# Fitting a nanobody to myosin heavy chain 11

A lysine stands out on one helix of myosin heavy chain 11, a positive charge just ahead of a run of mostly greasy side chains. That helix, a neighbouring loop and a short strand form the core of the site for this nanobody. All structures and binding outcomes here come from computation, with nothing measured in a lab.

Target: MAQKDQLSDDEKFLFVDKNFINNPVAQADWAAKKLVWVPSEKQGFEAASIKEEKGDEVIVELVENGKKVTVGKDDIQKMNPPKFSKVEDMAELTCLNEASVLHNLRERYFSGLIYTYSGLFCVVVNPYKQLPIYSEKIIEMYKGKKRHEMPPHIYAIADTAYRSMLQDREDQSILCTGESGAGKTENTKKVIQYLAMVASSHKGKKDTSITVSGRSCPLAATWQMGLGLEG

Starting nanobody: QVQLQESGGGLVQAGGSLRLSCAASGRTFRIRGMGWYRQAPGKERELVATIISGFIITYADSVRGRFTIARDNAKNTVYLQMNSLNPEDTAVYYCNALAYDPERGEIVDYWGQGTQVTVSS

Structure prediction before any mutation:
């Protein structure tokens, strides 16, 4: 779907602003400064530039304050080029590591984008408020779309399960994992509401079903949903 | 604009069975799905089962194979047959209806007042 000149109030919570991503100055700066992730007591990880390597130790300059610190070589994590900023599917990152994943989720979340794909799963960061991305308009935008044709949304998971159930006449499973209190019930309801909207014009056999499963996960305030076969 | 009336709760021994019923009234032509949720003390409300458009059935993993949901469209009534009950099934069970609101352009929830199910060991 081609982007309009401006995003509507609801679309701002789904689409990344393309003007932000294409910054050749940032790409050149990233390459010239040898930017990496290093441990931070305050933030878990922070950006730094490599200045000198001494065997198993590396001297880096912290981006935030310009201080030089020494870190172990094994404590450094590679940083993705800026063109992967706010990427919709973290499986597409060139440097897949803990710092890069957390950074991408954080950058998307602070931009109002609570959904991010990670391979077969949709990672959801709980916004703790209602967002305007669950209307009939949004449902119709995702109905029948391939995953890459629309921004990340739990509706893409639901639509895929629905279409597979109809086409293959097989039960489908939607796996939902996360910590208790992270919004499992609310995300389950959104899948059910999507199915209620989309299925009203179709008929099928009563012996076809979709199973929703829940499990606890150590990531606070996040849930993962993906397709699975019942086993 | 949709009203739900539940029945069939009660006390039952482990391994026993209960059948919950929920009748819908009001603007029932707007109903796209019906189902059951449950809430145990100190826990959040969780999905038990739904039936959408009379043919899409969803079960929570913890009840699959033991519970059966069915809908009588002529009576606008949904049933939950609960077999092989165990103490973890003890909760208040809430009937839910999913109705299309054309003014809001969205599906809205309606809830019953709940019926207590208690499974003794």
């Amino acid at each position: 779907m081609a982007q309009k000149d401006q995003l509507s109030d609801d679309e701002k919570f789904l689409f990344v602003d393309k003007n932000f991503i294409n910054n050749p100055v940032a790409q050149a700066d990233w390459a010239a400064k040898k930017l990496v992730w290093v441990p931070s007591e305050k933030q878990g990880f922070e950006a730094a530039s490599i200045k000198e390597e001494k065997g198993d130790e590396v001297i880096v300059e912290l981006v935030e304050n310009g201080k030089k610190v020494t870190v172990g070589k094994d404590d450094i994590q590679k940083m993705n080029p800026p063109k992967f900023s706010k990427v919709e599917d973290m499986a597409e990152l060139t440097c897949l590591n803990e710092a890069s994943v957390l950074h991408n989720l954080r950058e998307r979340y602070f931009s109002g984008l609570i959904y991010t794909y990670s391979g077969l799963f949709c990672v959801v960061v709980n916004p703790y408020k209602q967002l305007p991305i669950y209307s009939e308009k949004i449902i119709e935008m995702y109905k029948g779309k391939k995953r890459h044709e629309m921004p990340p949304h739990i509706y893409a998971i639901a639509d895929t399960a629905y279409r597979s159930m109809l086409q293959d006449r097989e039960d489908q499973s939607i796996l939902c994992t996360g910590e208790s209190g992270a919004g499992k019930t609310e995300n389950t309801k959104k899948v059910i509401q999507y199915l209620a909207m989309v299925a009203s014009s179709h008929k099928g056999k009563k012996d076809t079903s979709i199973t929703v499963s829940g499990r606890s996960c150590p990531l606070a305030a996040t849930w993962q949903m993906g397709l699975g076969l019942e086993g | 604009q949709v009203q739900l009336q539940e029945s069939g709760g009660g006390l039952v021994q482990a391994g026993g069975s209960l059948r919950l019923s929920c009748a819908a009234s009001g603007r029932t032509f707007r109903i796209r799905g019906m189902g059951w949720y449950r809430q145990a003390p100190g826990k959040e409300r969780e999905l038990v089962a739904t039936i959408i458009s009379g043919f899409i059935i969803t079960y929570a993993d913890s009840v699959r194979g033991r519970f059966t949901i069915a809908r009588d469209n002529a009576k606008n009534t949904v049933y939950l047959q609960m077999n092989s009950l165990n103490p973890e099934d003890t909760a208040v069970y809430y009937c839910n209806a999913l109705a299309y609101d054309p003014e809001r352009g969205e599906i809205v929830d309606y809830w019953g007042q709940g019926t207590q199910v208690t499974v003794s060991s």

Numbering is sequential along each chain, without antibody conventions. Residues named below with numbers up to 121 are the nanobody's, and higher ones are the target's. Each round modifies the running best and is compared with it.

## The helix and its neighbouring loop

What does I107W do in CDR3, where Ile107 rests against the target's Ala196 and Met197?

Result: Predicted binding is about level. Tryptophan keeps both partners and reaches Gln193, but Asp109 loses its hydrogen bond to that glutamine, perhaps cancelling any gain.

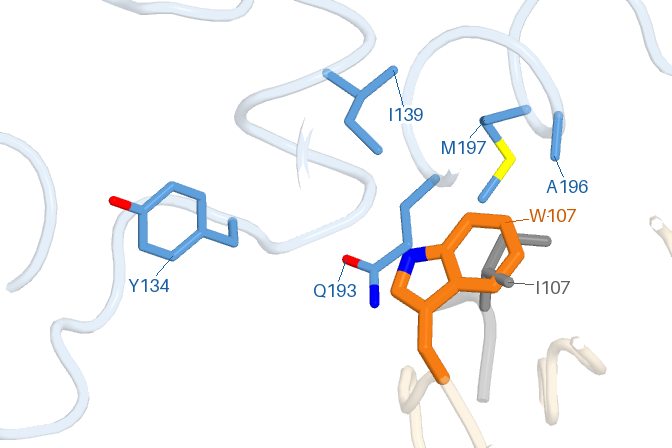
I107W near Gln193, Ala196 and Met197, with the old side chain gray, the new one orange and target residues blue. Only one of the repeated predictions is pictured each time, with dashes for its possible hydrogen bonds; the text counts only contacts that most of the models share.

How does F55H fare in CDR2, where Phe55 lies along the target's His202, Gly204 and Lys206?

Result: It is predicted to strengthen binding and becomes the running best. Histidine hydrogen-bonds to the backbone of His202, and Tyr59 gains a backbone bond with Ile210. A polar side chain probably suits this polar loop.

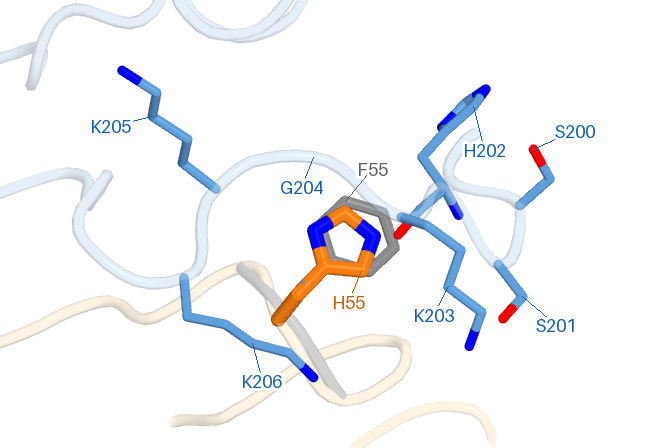
F55H beside the target loop from Ser200 to Lys206.

What about G54D next door, where Gly54 has no steady target contact?

Result: The ranking hardly moves. Aspartate only grazes Asp207, an unlikely partner for another acid.

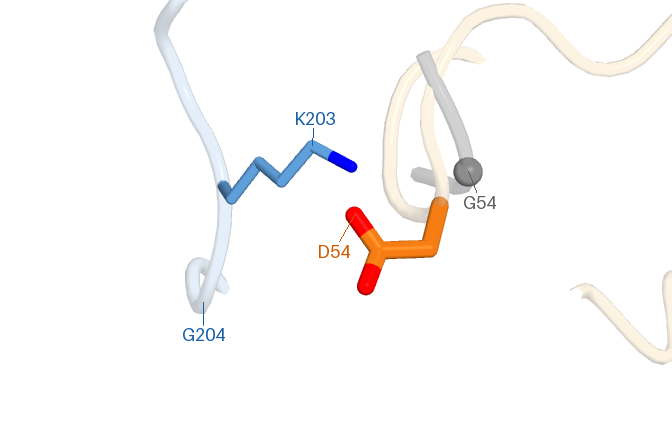
G54D near Lys203 and Gly204.

Does E106L matter in CDR3, where Glu106 just brushes Met197?

Result: It ranks about the same. Leucine meets Ser135, while Tyr100 and Gly105 lose hydrogen bonds to Glu136, a seemingly even trade.

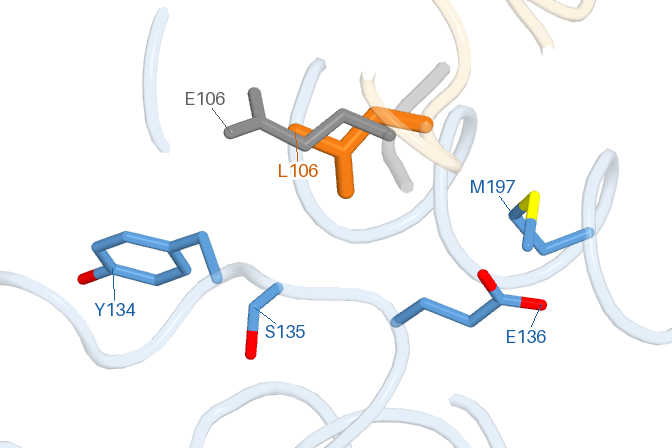
E106L with Tyr134, Ser135, Glu136 and Met197.

## Between helix and strand

What happens with T50K and I57L together? Thr50 lightly touches the target's Ile192, and Ile57 pairs backbone to backbone with Ile210.

Result: The pair is a poorer predicted binder and is dropped. Leucine keeps the pairing and adds Ser209, while lysine still only skims Ile192. Framework residues Tyr37, Arg45 and Leu47 lose contacts with Lys189, Thr185 and Thr188. A charge beside greasy Ile192 may unsettle the fit, though neither swap is tested alone.

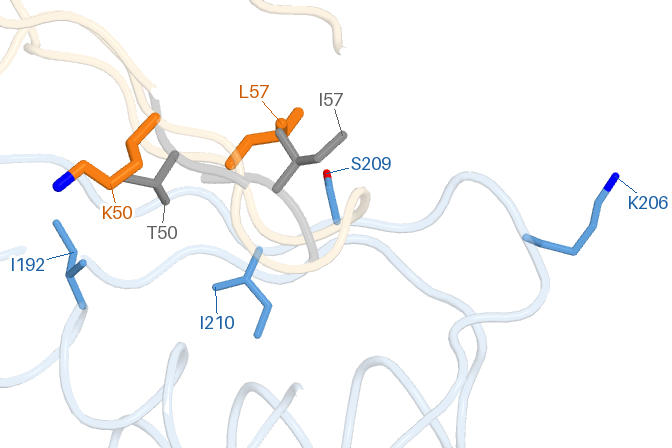
T50K and I57L with Ile192, Ser209 and Ile210.

And T58I, where Thr58 makes only glancing contact with Ile210 and Val212?

Result: This design ranks better and is carried forward. Isoleucine nestles against Ile192 and Ile210, Ile52 also reaches Ile192, and Arg32 bonds to the backbone of Ala196. A longer side chain without the hydroxyl plausibly fits this greasy gap more snugly.

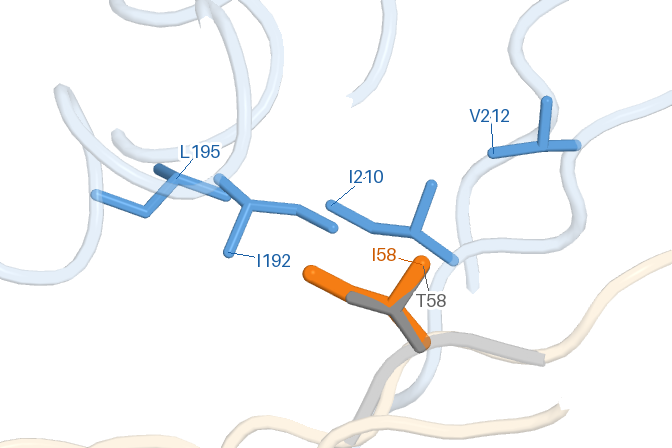
T58I among Ile192, Leu195, Ile210 and Val212.

## Along the helix and into the loop

What comes of D109Y, given that Asp109 forms a salt bridge with the target's Lys189 and a hydrogen bond with Gln193?

Result: Predicted binding holds steady. Tyrosine lies against both residues and bonds to the backbone of Lys189, which may make up for the missing charge pair.

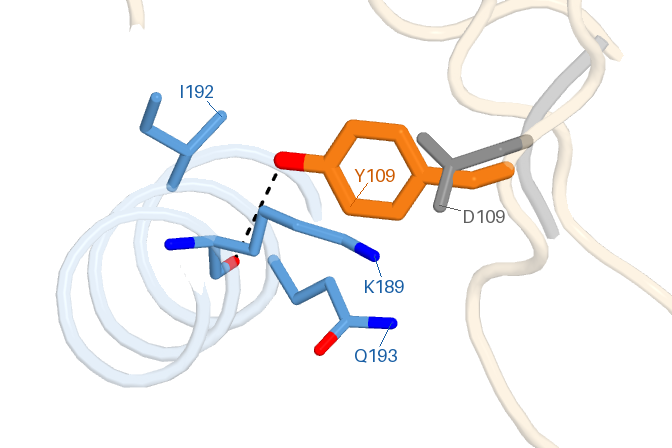
D109Y with Lys189, Ile192 and Gln193.

How do S53N and G105T fare together? Ser53 skims Ala199 through Ser201, and Gly105 skims Glu136 and Met197.

Result: There is no clear change in rank. Asparagine bonds to the backbone of Ala199 and threonine's backbone to that of Glu136. Asp109's lost bond to Gln193 may offset these gains.

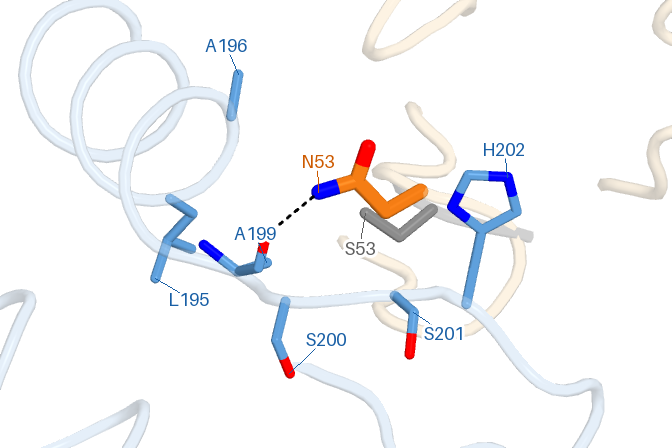
S53N near Ala199, Ser200 and Ser201.

What does H55K do, now that His55 sits loosely by Ser200, His202, Asp207 and Thr208?

Result: It is a comparable predicted binder. Lysine leans on His202 and pairs its backbone with Thr208, suggesting that this position accepts more than one polar side chain.

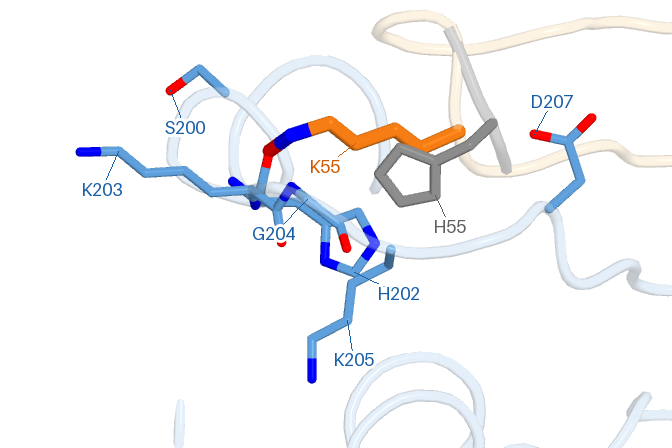
H55K near Ser200, His202 and Asp207.

## The helix's greasy face

What follows from I52L plus I58M? Ile52 covers the target's Ile192, Leu195 and Ala196, while Ile58 touches Ile192 and Ile210.

Result: The pair ranks level with the running best. Methionine keeps both partners, and leucine gives up only Ile192. The patch seems tolerant of different hydrophobic shapes.

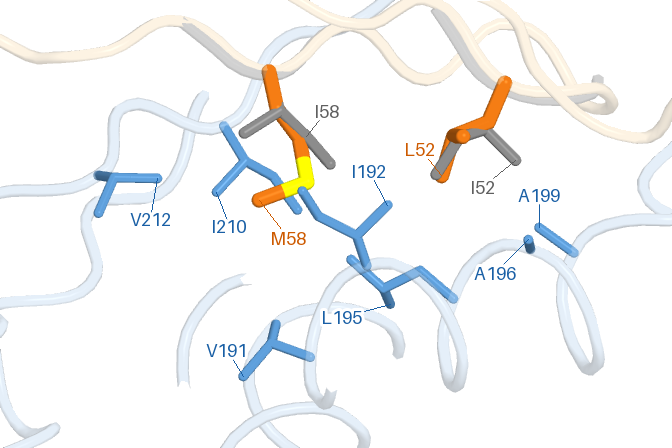
I52L and I58M with Ile192, Leu195, Ala196 and Ile210.

And I52V, which shortens the side chain covering those same helix residues?

Result: Predicted binding is little changed. Valine misses Ile192 but retains Leu195 and Ala196, which appears to be enough.

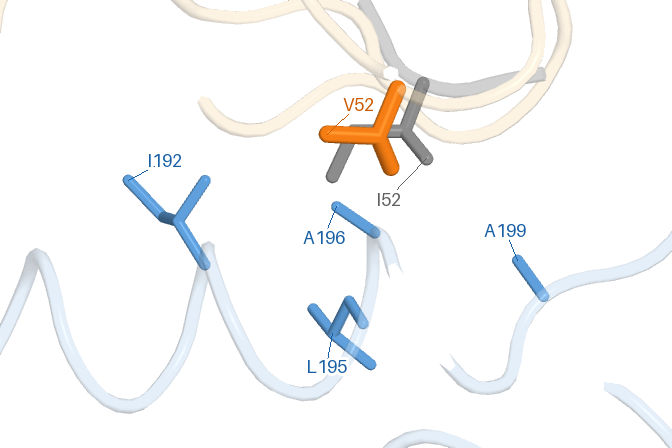
I52V beside Ile192, Leu195 and Ala196.

How about I107T, where Ile107 now spans Gln193, Ala196 and Met197?

Result: The design ranks much as before. Threonine keeps only Met197, and Leu98 picks up Gln193. Like the tryptophan, it suggests that size matters little here.

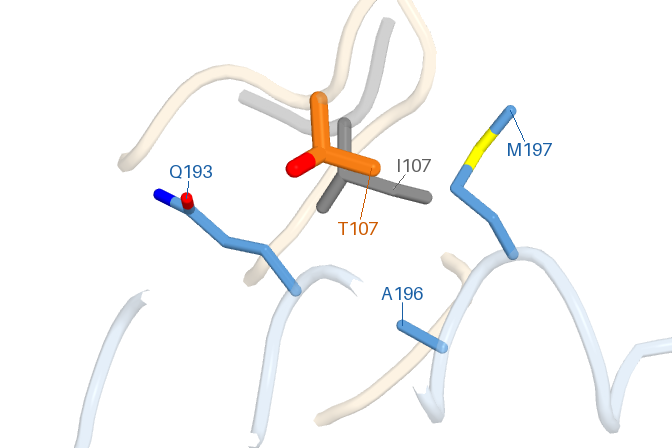
I107T with Gln193, Ala196 and Met197.

## The strand edge and the lysine

What happens with I58K and Y59G? Ile58 sits against the target's Ile192 and Ile210, and Tyr59's backbone pairs with Ile210 and Val212.

Result: Predicted binding stays roughly even. Lysine touches Ser209 and takes over the backbone pairing, while glycine keeps only faint contacts. The strand seems to shift, which may compensate for the lost greasy contacts.

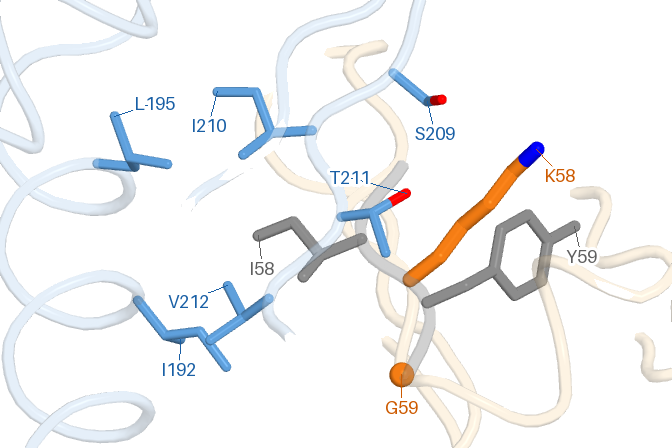
I58K and Y59G with Ile192 and the strand from Ser209 to Val212.

What do Y59R and D109E do together? Tyr59 pairs with the backbone of Ile210 and Val212, while Asp109 engages Lys189 and Gln193.

Result: The pair is a better predicted binder and is kept. Arginine preserves the pairing and adds a hydrogen bond to Ser209. Glutamate keeps the Lys189 salt bridge without the Gln193 bond. Nearby, His55 pairs with Thr208 and Ile58 reaches Leu195, though Arg64 lets go of Thr211. Closer strand contact may explain the gain, but credit cannot be divided between the swaps.

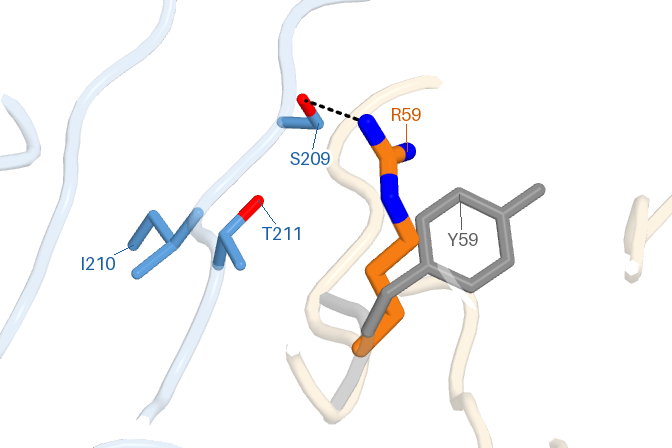
Y59R beside Ser209, Ile210 and Thr211.

## The whole interface

The overall best carries F55H, T58I, Y59R and D109E. It ranks far better than the start, with a moderately confident predicted interface.

Final nanobody: QVQLQESGGGLVQAGGSLRLSCAASGRTFRIRGMGWYRQAPGKERELVATIISGHIIIRADSVRGRFTIARDNAKNTVYLQMNSLNPEDTAVYYCNALAYDPERGEIVEYWGQGTQVTVSS

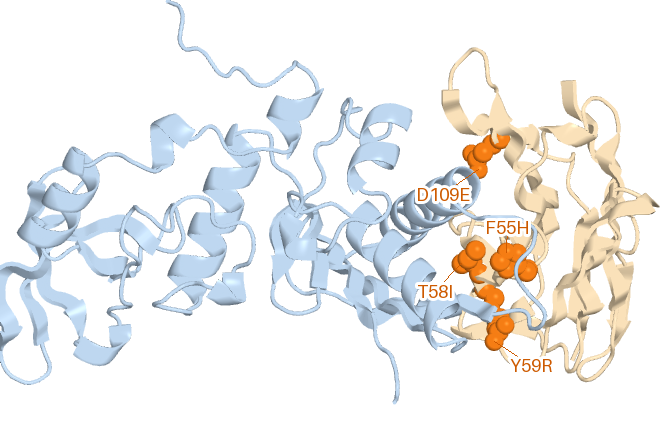
The final complex, with the target pale blue, the nanobody pale orange and changed side chains as orange spheres.

The predictions favor a CDR2 that lies along the target's strand, with positions 55, 57 and 59 pairing backbone to backbone with Thr208, Ile210 and Val212. They favor a polar residue at 55 over phenylalanine, and hydrophobic side chains at 52 and 58 against Ile192, Leu195, Ala196 and Ile210. Isoleucine beats threonine at 58, although lysine is tolerated there alongside Gly59.

Arginine at 59, reaching Ser209, and glutamate at 109, facing Lys189, are favored as a pair. Tyrosine can also serve at 109, and position 107 accepts large or small side chains against Met197. The combination to avoid is T50K with I57L, which loosens the framework's modelled hold on the helix.